# Editing a minibinder against ribonuclease VapC

Target, bacterial ribonuclease VapC: MESILVDTSVWVDWFSRKNSHTRQINLLEDYLTEKFPVYTTAVVLQEVVQGVREDHTYLIVKDVLLNVPMLRLDPVEAAIGAADLYRSLRKKGVTIRKSNDCLIAHYAIFYDIPVLHNDADFDQIASHTALRIAV

Starting binder: SIIEELEELFEKLKEKFPEYEEELSEVEELIKEKIEKGELSEDEIGELANDLKIMLFAFSPDNIEKAIKILKEFLEEK

In silico complex, binder last:
Amino acid sequence: MESILVDTSVWVDWFSRKNSHTRQINLLEDYLTEKFPVYTTAVVLQEVVQGVREDHTYLIVKDVLLNVPMLRLDPVEAAIGAADLYRSLRKKGVTIRKSNDCLIAHYAIFYDIPVLHNDADFDQIASHTALRIAV
Amino acid sequence: SIIEELEELFEKLKEKFPEYEEELSEVEELIKEKIEKGELSEDEIGELANDLKIMLFAFSPDNIEKAIKILKEFLEEK
């Protein structure tokens, strides 16, 4: 199975008992069960764990994400790539209001890995860029 | 029910991690005891069910012991 980059939106839905029967959740569970390649980024890690209230769950969730392979870019080059993506979309009349979504999309485009998401921002980005969507 | 959901999750965890069956049974009994005594809120019970699901899908024999210990310590402090 092809590698996927799992966005914050899918991790949060999976950890929170919400949307437990979506195509996104089913695909994530299949990947985790079959040990197919799942990736994260540092920004996804931050967004997921900062939202966890209970300390015991935070420790468990953090351990999960730290054991997921992490896509890496030089932080300055990643920031510029994300900014260039945002600006190119703006020139086409598309405004992505969550700045982290352009950063996550840049990682996915750079490594040519589809994004698994439940956030319409990624569909908008994909319609104007090389970004691929997993489902 | 939530009790049936928890029991199903523990059954699957014991099947996946048979070397930890005894430790998992201890955690299961602690959860059931705390629920019976009203010592866990509805939100806490839901969080525990999610913790068990995470353990089932995302952990391996190499790191599941740490998660079991985290849950046991949380329950013992309740």

All structures and effects described here are predictions from computer models, and none has been checked by experiment.

## E5K/D51E/I70Q/F74R

The starting binder serves as the reference. Its Glu5 forms a salt bridge with target Arg17, Asp51 hydrogen-bonds to target His56 and Thr57, and Ile70 and Phe74 rest against that histidine. For predicted binding, these edits are very harmful. The variant cannot be placed reliably, though reversing a charge and removing two hydrophobic side chains could both contribute.

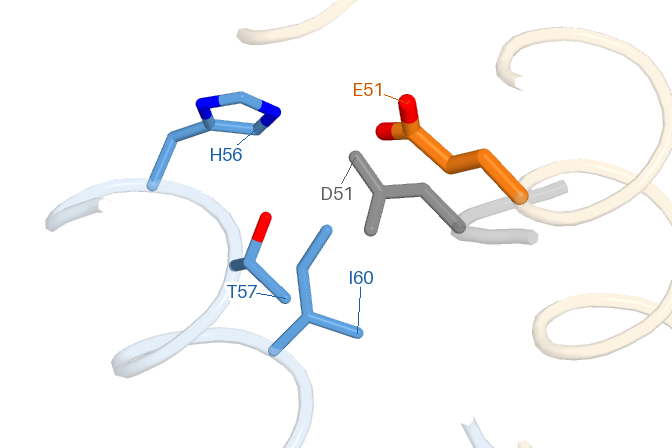
D51E beside target His56, Thr57 and Ile60, with the old side chain gray, the new one orange and the target's residues blue. Only one of the repeated predictions is pictured each time, with dashes for its possible hydrogen bonds; the text goes by what most predictions agree on, which may be fewer bonds.

## N50A/F74L

Binder Asn50, in helix 3, hydrogen-bonds to the backbone of target Phe15, while Phe74, in helix 4, touches target His56. What the pair does, basically, is reduce predicted binding. The pose is uncertain, but alanine cannot make that hydrogen bond, and leucine lacks an aromatic face.

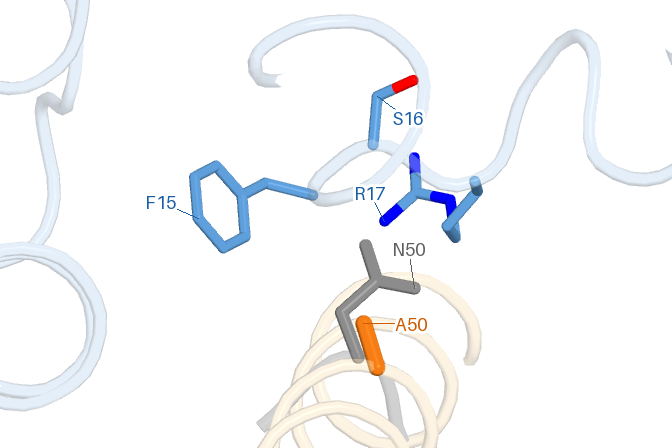
N50A near target Phe15, Ser16 and Arg17.

## E5L/E47I/L71M/F74N

Binder Glu5, Glu47, Leu71 and Phe74 meet target Arg17, Glu54, Ile60 and His56, respectively. The modelled interaction loses much of its strength against the reference. Without a dependable pose, no single edit can be blamed.

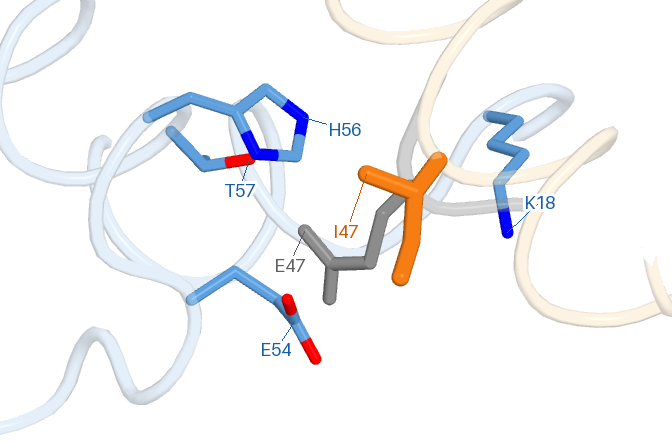
E47I near target Glu54, His56 and Thr57.

## K53R

Binder Lys53, in helix 3, lies against target Trp14 and hydrogen-bonds to its backbone. With K53R applied, binding is predicted to be enhanced, and this variant becomes the reference. Arginine keeps both contacts and also leans on target Arg17. Its broad, flat guanidinium group probably adds enough packing to offset the nearby like charge.

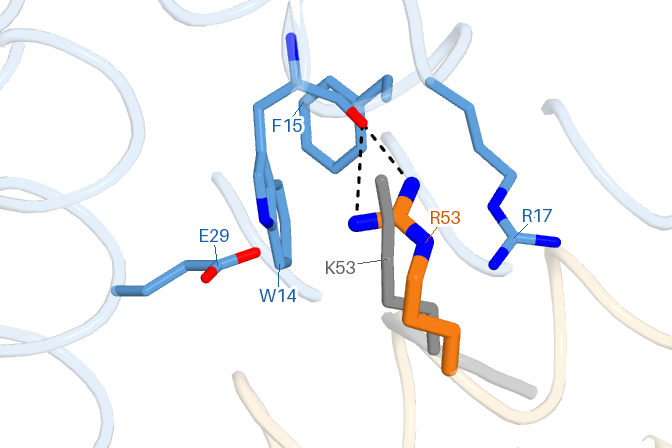
K53R among target Trp14, Phe15, Arg17 and Glu29.

## E21A/N50G/I54V/K66S

Binder Glu21 has no stable partner. Asn50 bonds to the target's Phe15 backbone, Ile54 contacts target Trp14 and Phe15, and Lys66 pairs with target Asp63. The variant is predicted to bind worse. Val54 retains hydrophobic contacts, but Gly50 only grazes Phe15 and Ser66 loses the salt bridge. These polar losses may be responsible, and glycine may also loosen the helix.

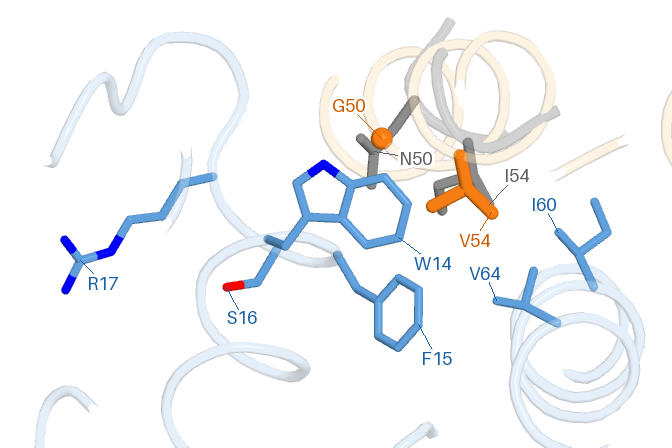
I54V and N50G near target Trp14, Phe15, Arg17 and Ile60.

## F57K/F59M

Binder Phe57 sits against target Trp14 and Glu29, and Phe59, in the following loop, covers target Ile60, Asp63 and Val64. When both edits are applied, binding should strengthen according to the model, so they join the reference. Lys57 still touches Trp14 and adds a salt bridge to Glu29, while Met59 keeps Ile60 and Val64. Lysine's hydrocarbon stem and charged tip plausibly suit this mixed surface, although neither edit is tried alone.

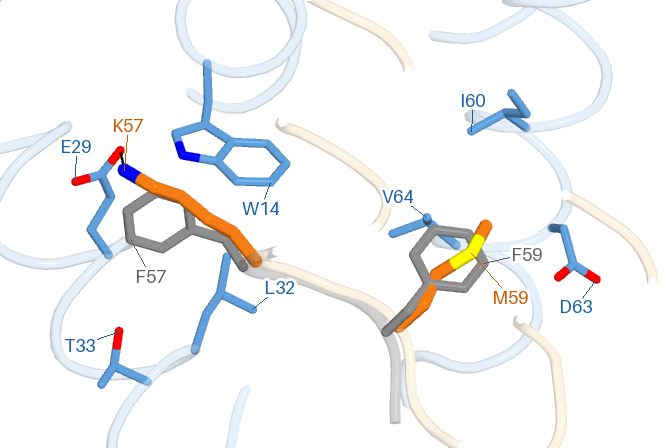
F59M and F57K with target Trp14, Glu29, Ile60 and Val64.

## I2V/L9Y/K14R/E23Q

Binder Ile2, Leu9 and Lys14 in helix 1, and Glu23 in helix 2, make no lasting target contact. For predicted binding, the edits are beneficial, and all are carried forward. Only Tyr9 reaches the target, brushing Arg17. Binder Glu5 and Asn50 now bond to that arginine as Asp43 releases it, and binder Arg53 trades the target's Ser16 backbone for Phe15's. The benefit may be indirect, since the edited residues' own contacts explain little.

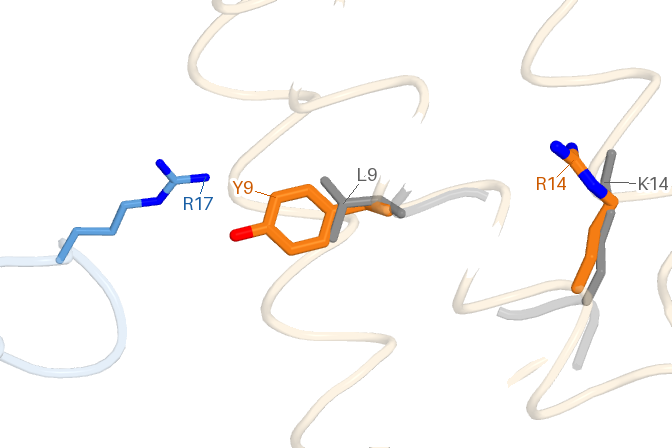
L9Y and K14R with target Arg17.

## D51Y/K66H

Binder Asp51 hydrogen-bonds to target His56 and Thr57, and Lys66 forms a salt bridge with target Asp63. What these edits do is leave predicted binding about as it was, so the reference stays. Tyr51 bonds to target Glu54 and Thr57, and His66 to Asp63. New polar contacts apparently compensate for the old.

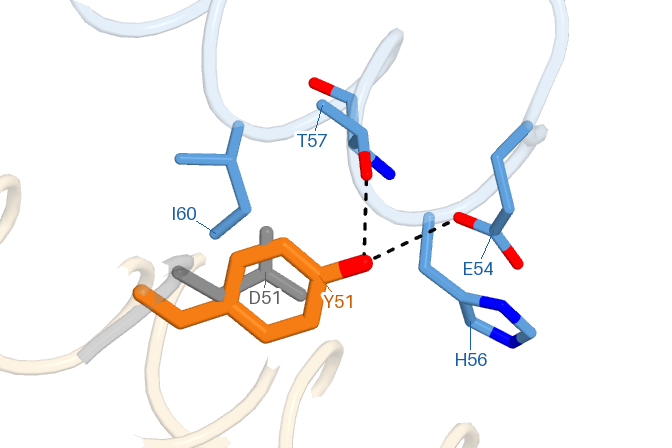
D51Y near target Glu54, His56, Thr57 and Ile60.

## R53Y

Binder Arg53 hydrogen-bonds to the backbone of target Trp14 and Phe15. The variant's computed interaction is far weaker than the reference's. Tyrosine touches Trp14 and Arg17 and bonds to target Glu29, but both backbone bonds disappear, as does binder Lys57's salt bridge to Glu29. Aromatic packing seems a poor substitute for those interactions.

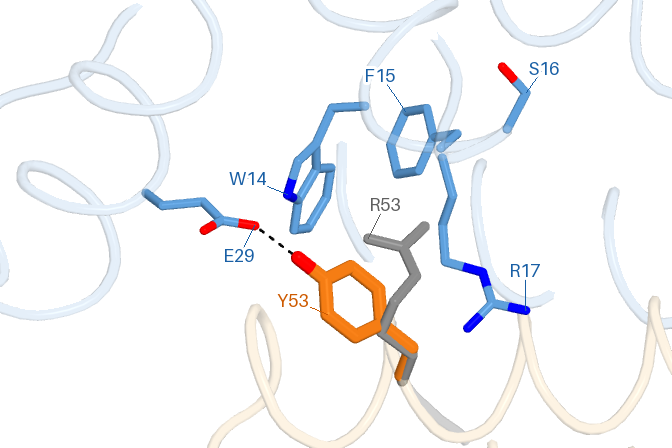
R53Y among target Trp14, Phe15, Arg17 and Glu29.

## I54L/F74S

Binder Ile54 nestles among target Trp14, Phe15 and Ile60, while Phe74 meets target His56. With these edits applied, predicted binding is greatly reduced. Leu54 no longer reaches Ile60, and binder Met55 and Ile70 lose it too. Ser74 still touches His56 but offers little surface. Either altered branching or the missing ring could unsettle the hydrophobic packing.

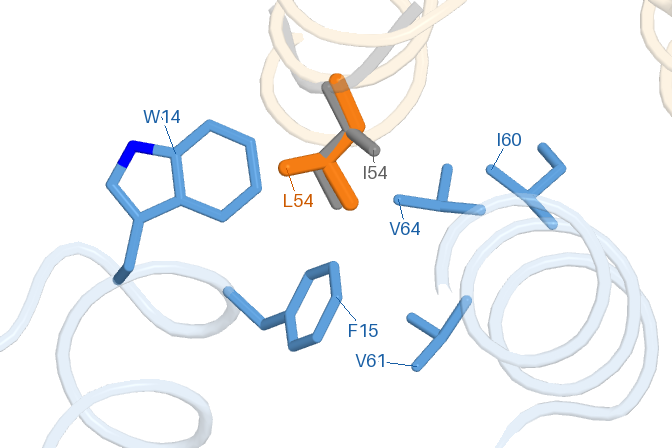
I54L near target Trp14, Phe15 and Ile60.

## R53K/K57I

Binder Arg53 holds the backbone of target Trp14 and Phe15, and Lys57 pairs with target Glu29. The variant binds worse in the model. Lys53 keeps only the Trp14 bond, while Ile57 contacts target Trp14, Glu29 and Leu32 without a salt bridge. Both losses probably matter, and the first agrees with the earlier preference for arginine.

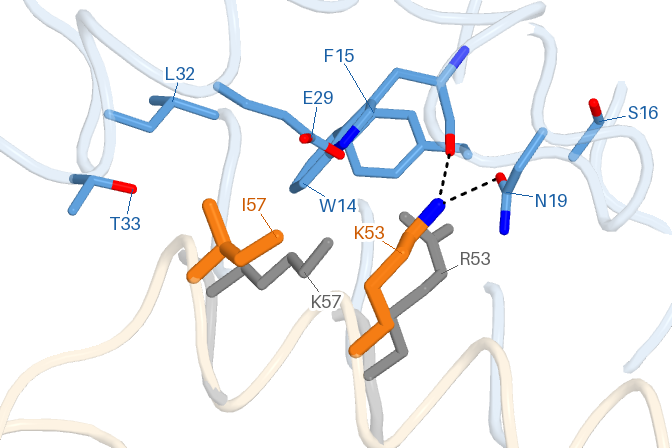
R53K and K57I with target Trp14, Phe15, Glu29 and Leu32.

## E47A/L71A

Binder Glu47 lies against the like-charged target Glu54, and Leu71 touches target Ile60. When both become alanine, modelled binding weakens. Ala47 makes only glancing contacts, and Ile60 loses both binder residue 71 and Met55. Lost packing likely outweighs any relief of charge repulsion.

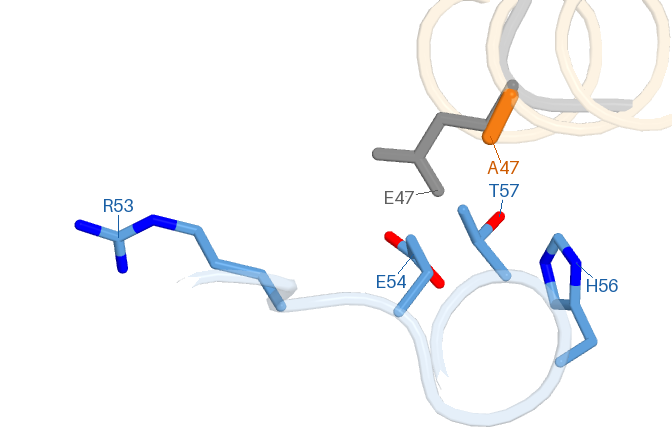
E47A near target Glu54, His56 and Thr57.

## N50L/K57I

Binder Asn50 hydrogen-bonds to target Arg17 and the Phe15 backbone, while Lys57 pairs with target Glu29. For predicted binding, the combination is highly damaging. Leu50 touches the same residues but cannot bond to them, and Ile57 again gives up the salt bridge. Although binder Arg53 takes over Glu29, hydrophobic contact appears unable to replace the polar network.

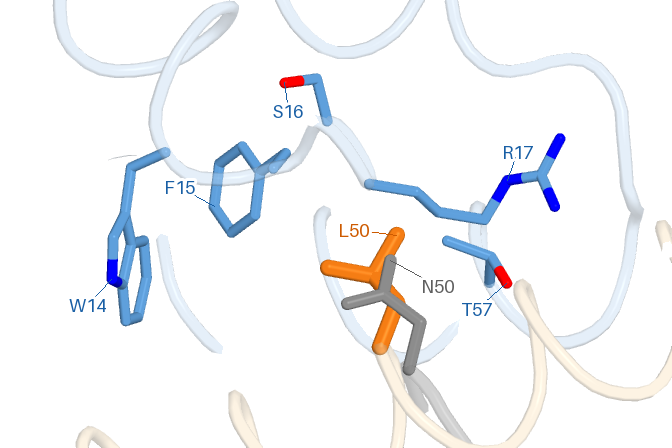
N50L near target Phe15, Ser16 and Arg17.

## E5W/E47H/R53F/M55I

Binder Glu5 pairs with target Arg17, Glu47 touches target Glu54, Arg53 bonds to the target backbone, and Met55 contacts target Ile60. What the edits do is sharply reduce predicted binding. His47 stays on Glu54, but Trp5 has no steady partner, Ile55 scarcely reaches Ile60, and Phe53 makes no backbone bonds. That last loss echoes R53Y, though it may not be the only cause.

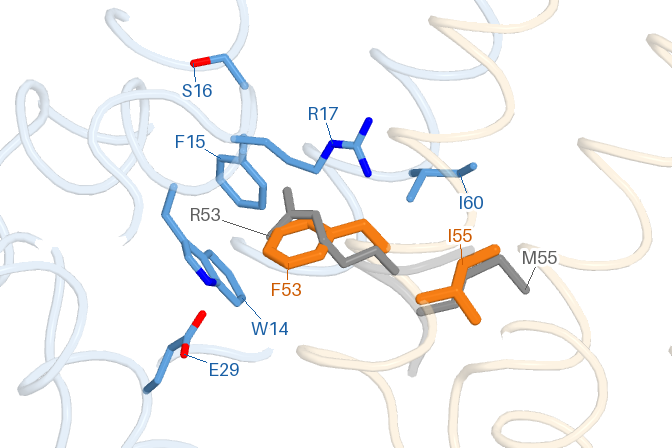
R53F and M55I with target Trp14, Phe15, Arg17 and Ile60.

## E5Q

Binder Glu5, in helix 1, forms a salt bridge with target Arg17. The variant's predicted interaction roughly keeps the strength of the reference, which is retained. Glutamine only skims Arg17, suggesting that this salt bridge contributes little.

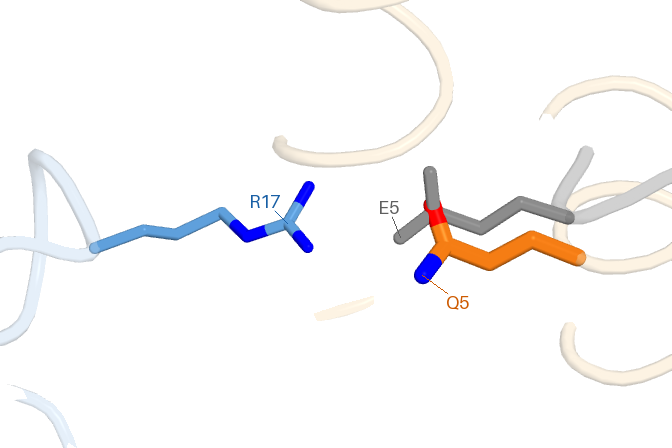
E5Q beside target Arg17.

## N50T/R53Q/K57P/N63S

Binder Asn50 and Arg53 bond to the target backbone, Lys57 pairs with target Glu29, and loop residue Asn63 bonds to target Asp63. With these edits applied, binding is expected to fall steeply. Ser63 bonds to target Asp63 and Asn67, but Thr50, Gln53 and Pro57 lose their predecessors' polar contacts. Those losses are a likely cause, and proline may also distort helix 3.

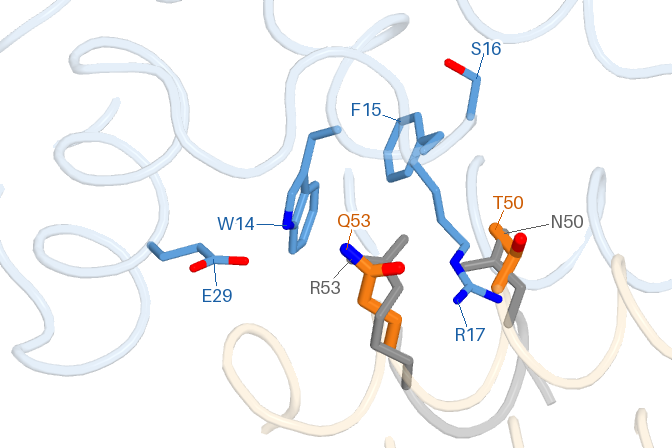
R53Q and N50T near target Trp14, Phe15 and Arg17.

## The combined edits

The best design carries K53R, F57K/F59M and I2V/L9Y/K14R/E23Q. It is predicted to bind far better than the starting binder, and its interface is modelled with confidence.

Final binder: SVIEELEEYFEKLREKFPEYEEQLSEVEELIKEKIEKGELSEDEIGELANDLRIMLKAMSPDNIEKAIKILKEFLEEK

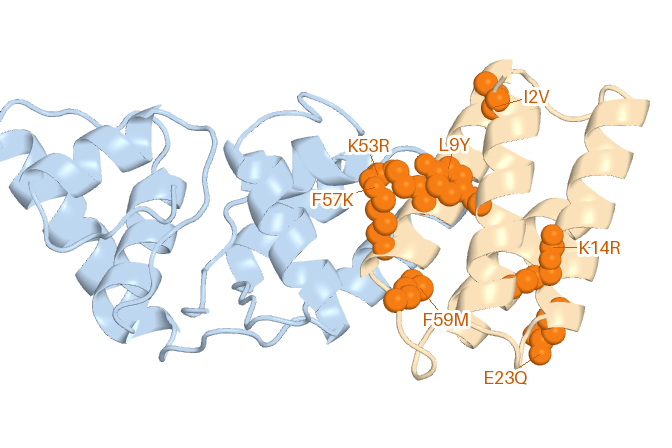
The whole final complex, with the target pale blue, the binder pale orange and side chains that differ from the start as orange spheres.

## What this target wants

The predictions favor a binder whose helix 3 combines hydrogen bonding with close hydrophobic fit. Arginine at binder position 53, the one isolated improvement, bonds to the backbone of target Trp14 and Phe15. Asparagine at 50 binds the same stretch, and lysine at 57 complements target Glu29.

Around target Ile60, the models favor hydrophobic side chains: binder Ile54, Met55, Ile70 and Leu71, with Met59 on target Val64 and Phe74 on target His56. This evidence comes from grouped edits, so individual contributions remain uncertain. Binder positions 51 and 66 appear to accept other hydrogen-bonding residues, and position 5 tolerates glutamine.

The predictions argue against aromatic residues at binder position 53, side chains that cannot supply Asn50's hydrogen bonds, giving up Lys57's charge, and thinning the packing around target Ile60.